Engineer: The target is the ferric uptake regulation protein from Bacillota, with this sequence: MSISKEKFKEMLKEKGLKVTNQRLLVLEVLADHRDRHMTAEDIYDLVKEDYPEIGLATIYRTVQLLLEMQLVDRINLDDGCVRYEIGEFFDGEERHHHHHHLICKTCGKVLPFKDDLLDELERHIEDATGFHVLDHELKFYGQCKECLERQNSTEKHVEV

The starting design is a 64-residue minibinder: SPRSGPRYRRLQRIFFRRHPPLFLREVDRALARAGDGESDAEIIRITDRVGDRLFDAFLEALAQ

Modelled complex:
Amino acid sequence: MSISKEKFKEMLKEKGLKVTNQRLLVLEVLADHRDRHMTAEDIYDLVKEDYPEIGLATIYRTVQLLLEMQLVDRINLDDGCVRYEIGEFFDGEERHHHHHHLICKTCGKVLPFKDDLLDELERHIEDATGFHVLDHELKFYGQCKECLERQNSTEKHVEV
Amino acid sequence: SPRSGPRYRRLQRIFFRRHPPLFLREVDRALARAGDGESDAEIIRITDRVGDRLFDAFLEALAQ
């Protein structure tokens, strides 16, 4: 959440992109809502608060550019909607993470997951088979902490 | 307004999901005709005008 505007400008320049207001606003919206994987329409609604003249087509074009430069990542939840999240470069670490998602079946919250054991698994696959792993994607479906705590509290509640 | 309801938003999503190469190509053509040196604000206006035009054509095709 506390990614500075200067960091966004730095990353745009590093990727050879002009620093523009719409590019900064899209990155800021995604970074401020990391716990929501938003559609382009969701991003549009939030960006319009600061840039009322902007249209949806500009949002789609902006997101597509940021996706191509790997500043934004695409996630496909099995609901048929394409969603987006801030790219891994803003976490300050290597590139073999944040493709993993924990999906709450109750509230729909999507949480990132990063684990060094998956890097070790890729190494073992390469050692055993010679297959060069370029990428992977894991999705886990379950309940977030908040929904589980609500369920446990409700089950213990005795109605009079 | 027919341009702001949940059905309108769903149709926009379907259109932009299915036609990104066409939309992006038409925007690139329009920006090339405008020339180099356009302000960011003008680029946005051109992009959104193209998007609106193409989406309106998509809606007209659905009505047939």

Where does it sit on the target?

Analyst: On a largely helical surface. Binder helix 1 lies against target Leu56, Ala57, Tyr60 and Arg61 and reaches the acidic Glu41 and Asp45. Binder helix 2 covers the region around target Thr20, Gln22, Gly55 and Thr58. All structures and outcomes here are computed estimates, not measurements.

Engineer: Is the interaction with the target likely to be reinforced by the binder replacement Ile43Glu?

Analyst: Yes, it is predicted to be greatly reinforced. Ile43, on helix 2, only grazes target Arg61. Glutamate forms a salt bridge with that arginine and a hydrogen bond to target Gln22, so an acid seems to suit these polar neighbours much better. Binder Glu38 also gains a backbone hydrogen bond to target Lys18. This variant becomes the incumbent, the design that the next replacement builds on.

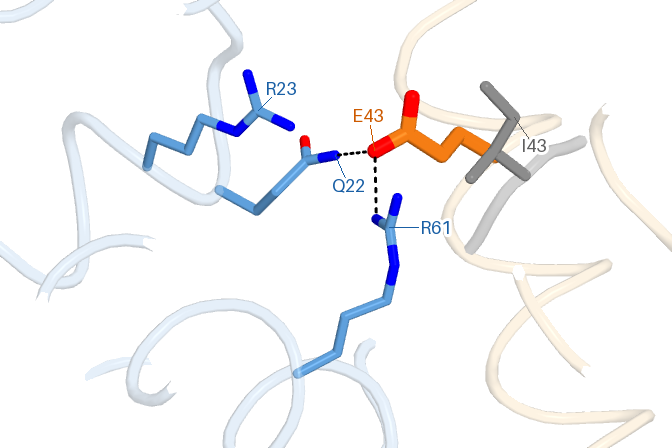
Ile43Glu, with the old side chain in gray, the new one in orange, and target Gln22, Arg23 and Arg61 in blue. The close-ups each come from a single predicted structure, whose polar contacts are dashed; the text goes by what most predictions agree on, which may be fewer bonds.

Engineer: If the Phe16Leu variant were made, would it lose grip on the target?

Analyst: Yes, its grip is expected to loosen. Phe16, on helix 1, rests against target Leu56, Ala57 and Tyr60. Leucine keeps Leu56 and Tyr60 but loses Ala57. It is still hydrophobic, but probably covers this patch less well than the broad ring. The incumbent stays.

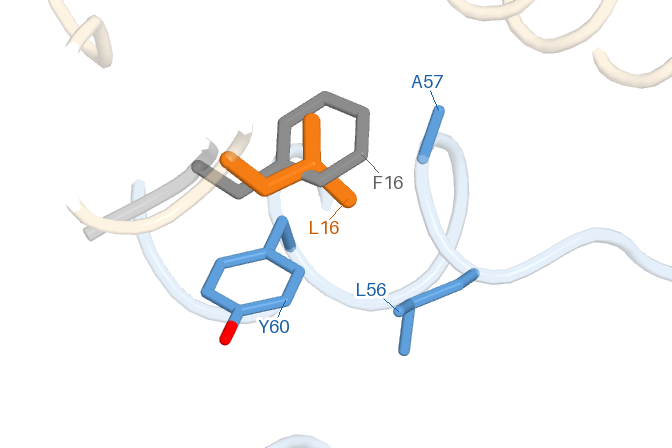
Phe16Leu beside target Leu56, Ala57 and Tyr60.

Engineer: What is the impact of Tyr8Val on binding strength?

Analyst: Predicted binding strength increases. Neither tyrosine nor valine at this helix 1 position keeps a steady contact with the target, so the contacts don't explain the gain. Val8 joins Glu43 in the incumbent.

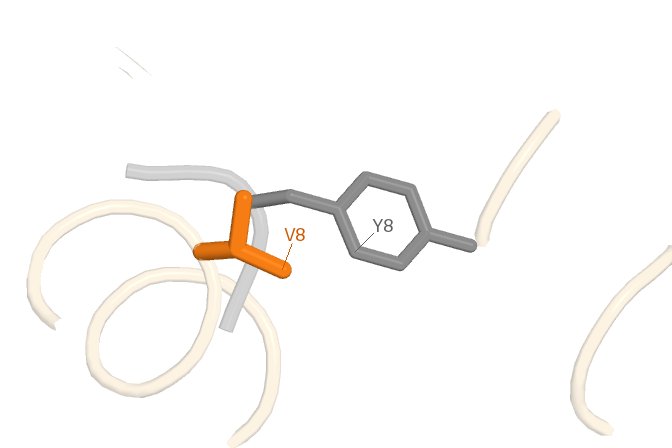
Tyr8Val, with no target residue close enough to be drawn.

Engineer: Does Arg17Glu weaken or strengthen the association?

Analyst: Neither, by the prediction. Arg17, on helix 1, hydrogen-bonds to the backbone of target Gly80. Glutamate instead lies against target Tyr60 and Val82, while binder Arg13 gains a salt bridge to target Glu41. The exchange may simply balance out, and the incumbent keeps Arg17.

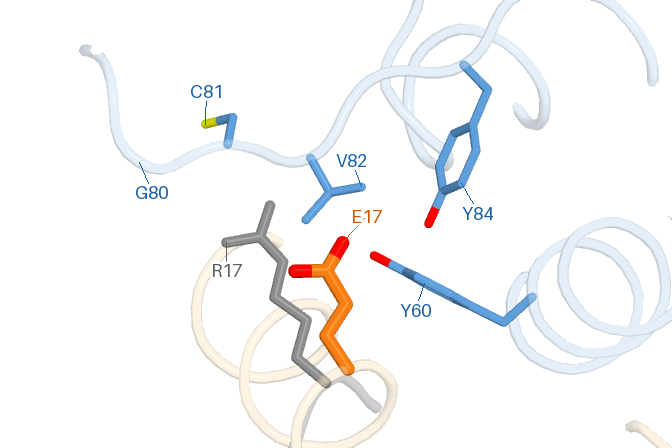
Arg17Glu near target Tyr60, Gly80 and Val82.

Engineer: True or false: the Ile44Gln variant would outperform the incumbent in binding the target.

Analyst: False, it is predicted to underperform. Ile44, on helix 2, nestles among target Gln22, Tyr51, Ile54 and Thr58. Glutamine adds hydrogen bonds to target Tyr51 and the Glu53 backbone, but loses Gln22. Binder Glu43 also lets go of Gln22 and gains a salt bridge to target Arg23. The new bonds probably don't repay the cost of taking a polar amide out of water, and Ile44 stays.

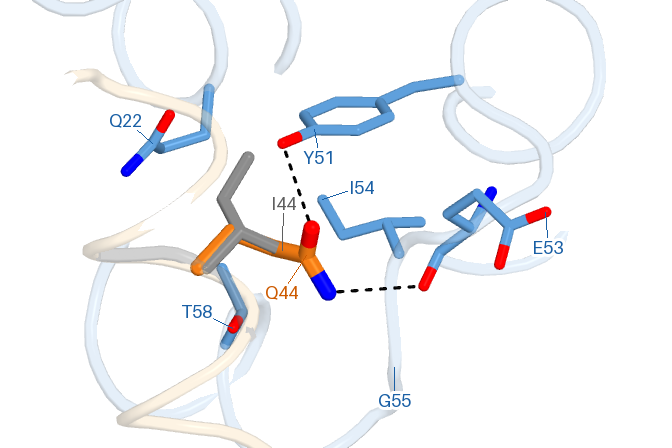
Ile44Gln among target Gln22, Tyr51, Glu53, Ile54 and Thr58.

Engineer: With Val8 now in place, is Phe16Leu likely to reinforce the interaction?

Analyst: No, the modelled interaction is severely undermined. In this incumbent, Phe16 contacts target Ala57 and Tyr60. Leucine again meets Leu56 and Tyr60 and misses Ala57, and a salt bridge gained between binder Arg13 and target Glu41 doesn't rescue it. Both rounds suggest that the ring fits better, so Phe16 is kept.

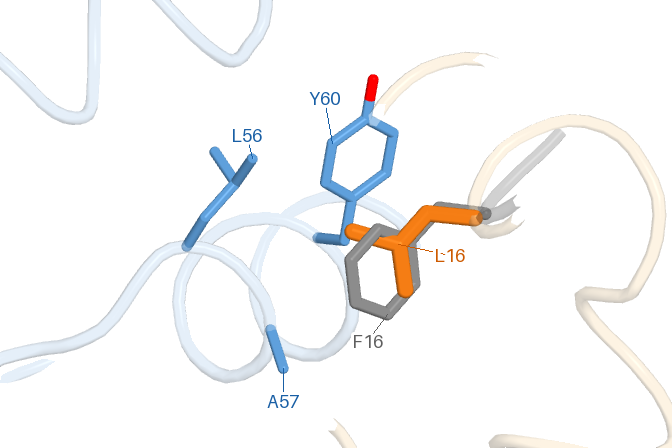
Phe16Leu shown with target Leu56, Ala57 and Tyr60.

Engineer: Would the Asp40Leu variant lose grip on the target?

Analyst: Yes, its predicted grip loosens sharply. Asp40, on helix 2, sits against target Thr20 and Asn21 and hydrogen-bonds to the Asn21 backbone. The leucine variant can't be placed reliably on the target, so there are no new contacts to interpret. A plausible cause is that a hydrocarbon side chain can't accept a hydrogen bond. Asp40 remains.

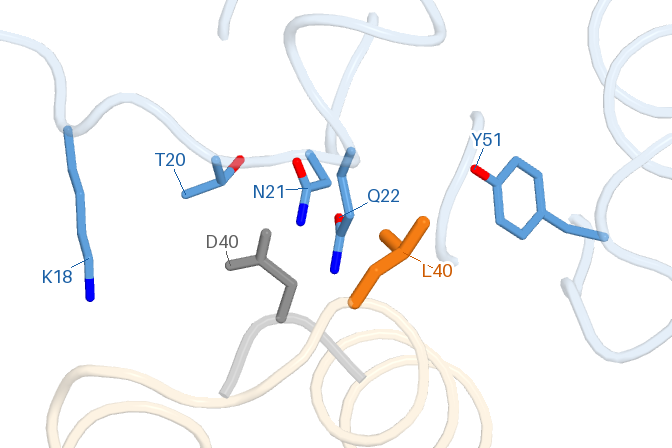
Asp40Leu near target Lys18, Thr20, Asn21 and Gln22.

Engineer: How does Arg9Tyr affect binding strength?

Analyst: Computed binding strength decreases. Both side chains at this helix 1 position lie against target Glu41 and Tyr44, but arginine's salt bridge to target Asp45 becomes a hydrogen bond from neutral tyrosine. This acidic patch appears to prefer a positive charge, and the incumbent retains Arg9.

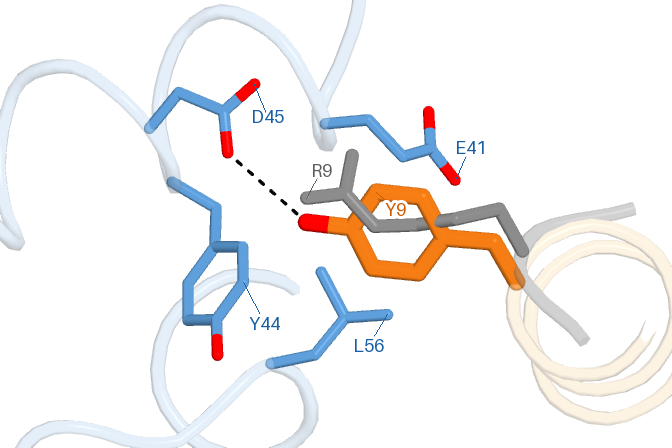
Arg9Tyr beside target Glu41, Tyr44 and Asp45.

Engineer: Does Asp40Glu weaken or strengthen the association?

Analyst: It is predicted to weaken it. Glutamate keeps aspartate's contacts and extends to target Gln22, bonding to its backbone. Elsewhere, though, binder Glu43 loses its hydrogen bond to Gln22, binder Glu38 its backbone bond to target Lys18, and binder Asp28 its salt bridge to target Arg61. The charge is the same, so the extra length probably disturbs the surrounding fit. The incumbent is unchanged.

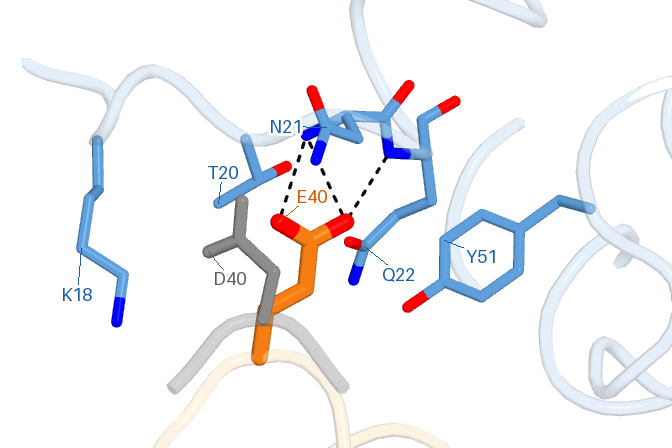
Asp40Glu with target Lys18, Thr20, Asn21 and Gln22.

Engineer: True or false: Asp48Gln would bind better than the incumbent.

Analyst: False, it is expected to bind less well. Asp48, on helix 2, hydrogen-bonds to the backbones of target Gly55 and Thr58 and to the Thr58 side chain. Glutamine keeps these except the bond to the Thr58 backbone. Other contacts shift both ways: binder Leu24 gains target Gln64, for instance, while binder Asp40 no longer leans on target Asn21. A short carboxylate seems better matched to this spot, where a target loop runs into a helix. Asp48 stays.

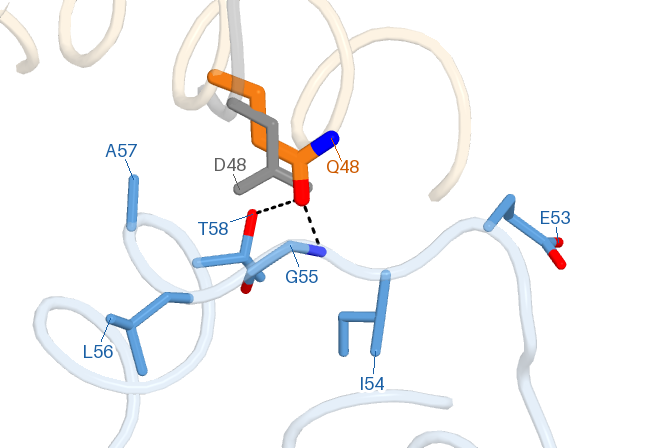
Asp48Gln beside target Gly55, Ala57 and Thr58.

Engineer: Is the interaction likely to be reinforced by Gly51Val?

Analyst: No, it is predicted to be greatly undermined. Gly51, on helix 2, just brushes target Ala57. Valine makes fuller contact there, but binder Phe23 loses its packing against Ala57, binder Thr47 against target Thr58, and binder Asp48 against target Gly55. The branched side chain probably acts as a wedge where glycine lets the surfaces meet. Gly51 is kept.

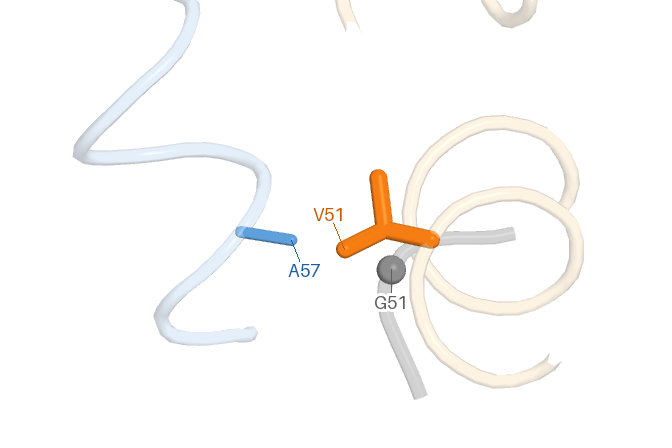
Gly51Val facing target Ala57.

Engineer: If the Pro20Met variant were made, would it lose grip?

Analyst: No, its grip is expected to tighten. Pro20, on helix 1, has no lasting contact with the target, whereas methionine reaches target Tyr60 and Gln64. Binder Arg13 gains a salt bridge to target Glu41, though binder Asp28 loses its own to target Arg61. The added packing is a plausible reason, and removing a proline may also steady the helix. Met20 is carried into the incumbent.

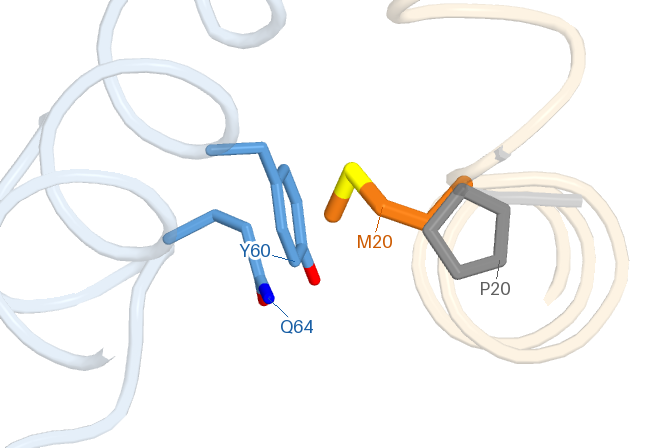
Pro20Met beside target Tyr60 and Gln64.

Engineer: Identify the impact of Leu24Arg on binding strength.

Analyst: Predicted binding strength is essentially unaffected. Leu24, on helix 1, rests on target Arg61. Arginine turns to target Gln64 and forms a salt bridge with target Glu68. Binder Asp28 regains its bridge to Arg61, but binder Ile44 loses its packing with target Thr58. The gains and losses appear to cancel, so Leu24 stays.

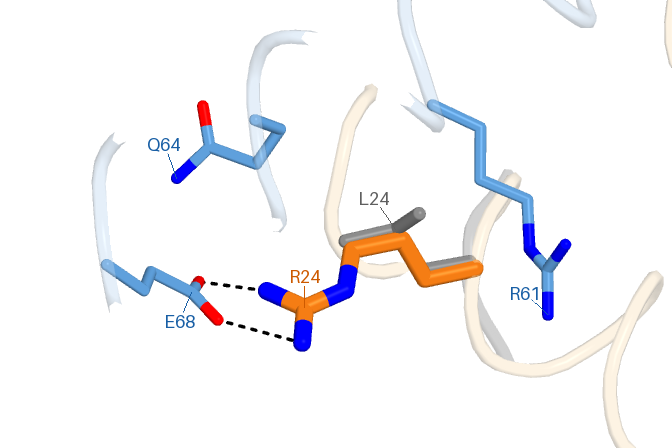
Leu24Arg near target Arg61, Gln64 and Glu68.

Engineer: Does Glu43Asp weaken or strengthen the association?

Analyst: It does neither, as modelled. The shorter acid keeps the salt bridge to target Arg61 and drops the hydrogen bond to target Gln22, while binder Thr47 gains a hydrogen bond to Arg61. This suggests that negative charge matters more here than reaching Gln22. The incumbent keeps Glu43.

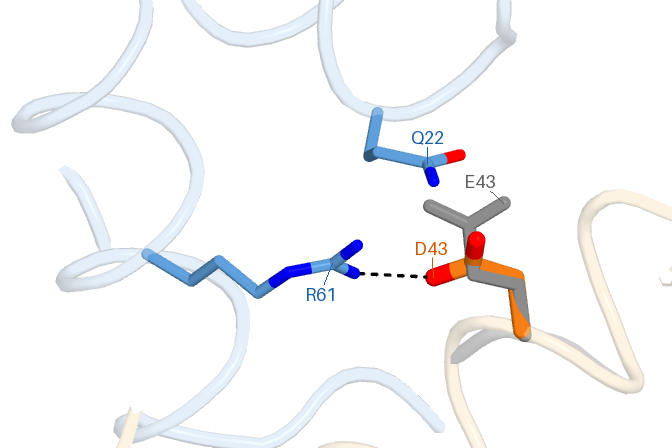
Glu43Asp with target Gln22 and Arg61.

Engineer: True or false: the Arg17Pro variant would outperform the incumbent.

Analyst: False, the two are predicted to roughly tie. Arg17 now only skims target Gly80, and proline contacts target Tyr60 instead. Proline often strains a helix, but no net penalty shows here. With glutamate also tolerated, this position seems to contribute little, and Arg17 remains.

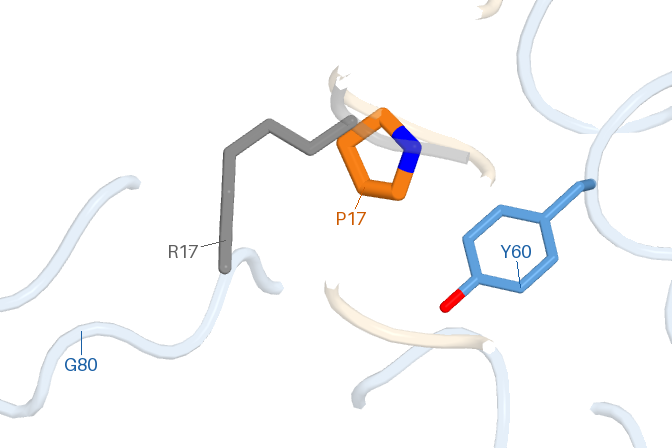
Arg17Pro near target Tyr60 and Gly80.

Engineer: Is Asp48Lys likely to reinforce the interaction?

Analyst: No, the predicted interaction is undermined. Lysine gives up aspartate's hydrogen bonds to target Gly55 and Thr58 and makes only glancing contact with target Ala57. Gains elsewhere, including a hydrogen bond from binder Asp40 to target Asn21, don't compensate. Like the glutamine result, this points to a preference for a short, acidic hydrogen-bond acceptor. The incumbent stands.

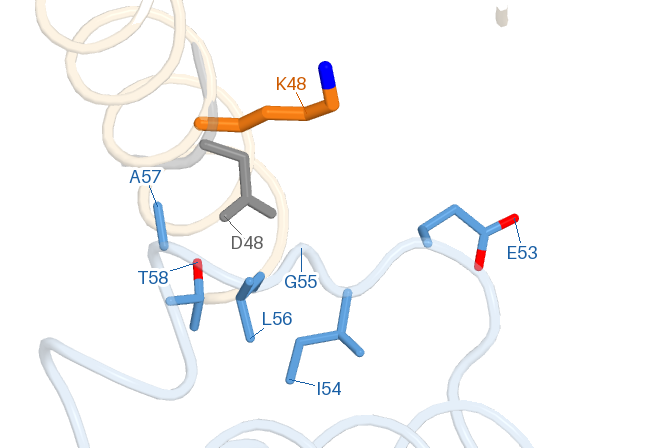
Asp48Lys beside target Gly55, Ala57 and Thr58.

Engineer: Which design is best overall?

Analyst: The Tyr8Val/Pro20Met/Ile43Glu variant. It is predicted to bind far better than the start, and its interface is modelled with confidence. Its sequence is: SPRSGPRVRRLQRIFFRRHMPLFLREVDRALARAGDGESDAEEIRITDRVGDRLFDAFLEALAQ

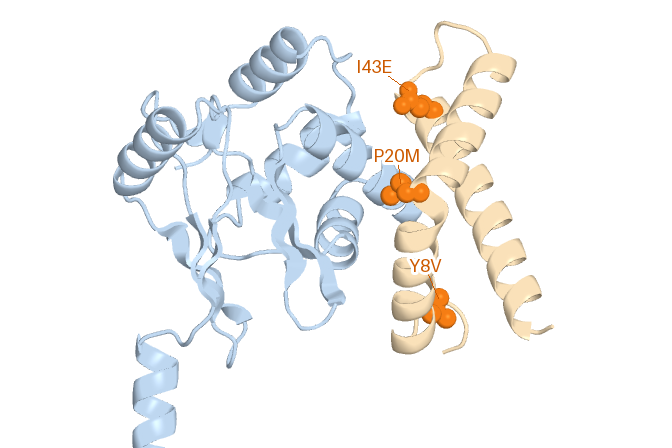
The final complex, with the target in pale blue, the binder in pale orange, and binder Val8, Met20 and Glu43 side chains as orange spheres.

Engineer: What does this target want from a binder?

Analyst: On helix 1, the predictions favor a positive charge at position 9 facing target Asp45, an aromatic ring at 16 over target Ala57 and Tyr60, and methionine at 20 reaching target Tyr60 and Gln64. Binder Phe23 and Val27 add packing around target Arg61, though no round tests them. Valine is favored over tyrosine at 8 for no evident reason, while 17 and 24 tolerate the replacements tried.

On helix 2, they favor an acid of either length at 43 opposite target Arg61, and a hydrophobic side chain at 44 against target Tyr51 and Ile54. Aspartate is preferred at 40 and 48, where the binder hydrogen-bonds to the target's backbone, and glycine at 51, close to target Ala57.

They argue against lengthening those aspartates or removing their charge, adding bulk at 51, making 44 polar, shrinking 16 to leucine, or neutralizing 9. An added contact is best judged alongside the contacts it displaces.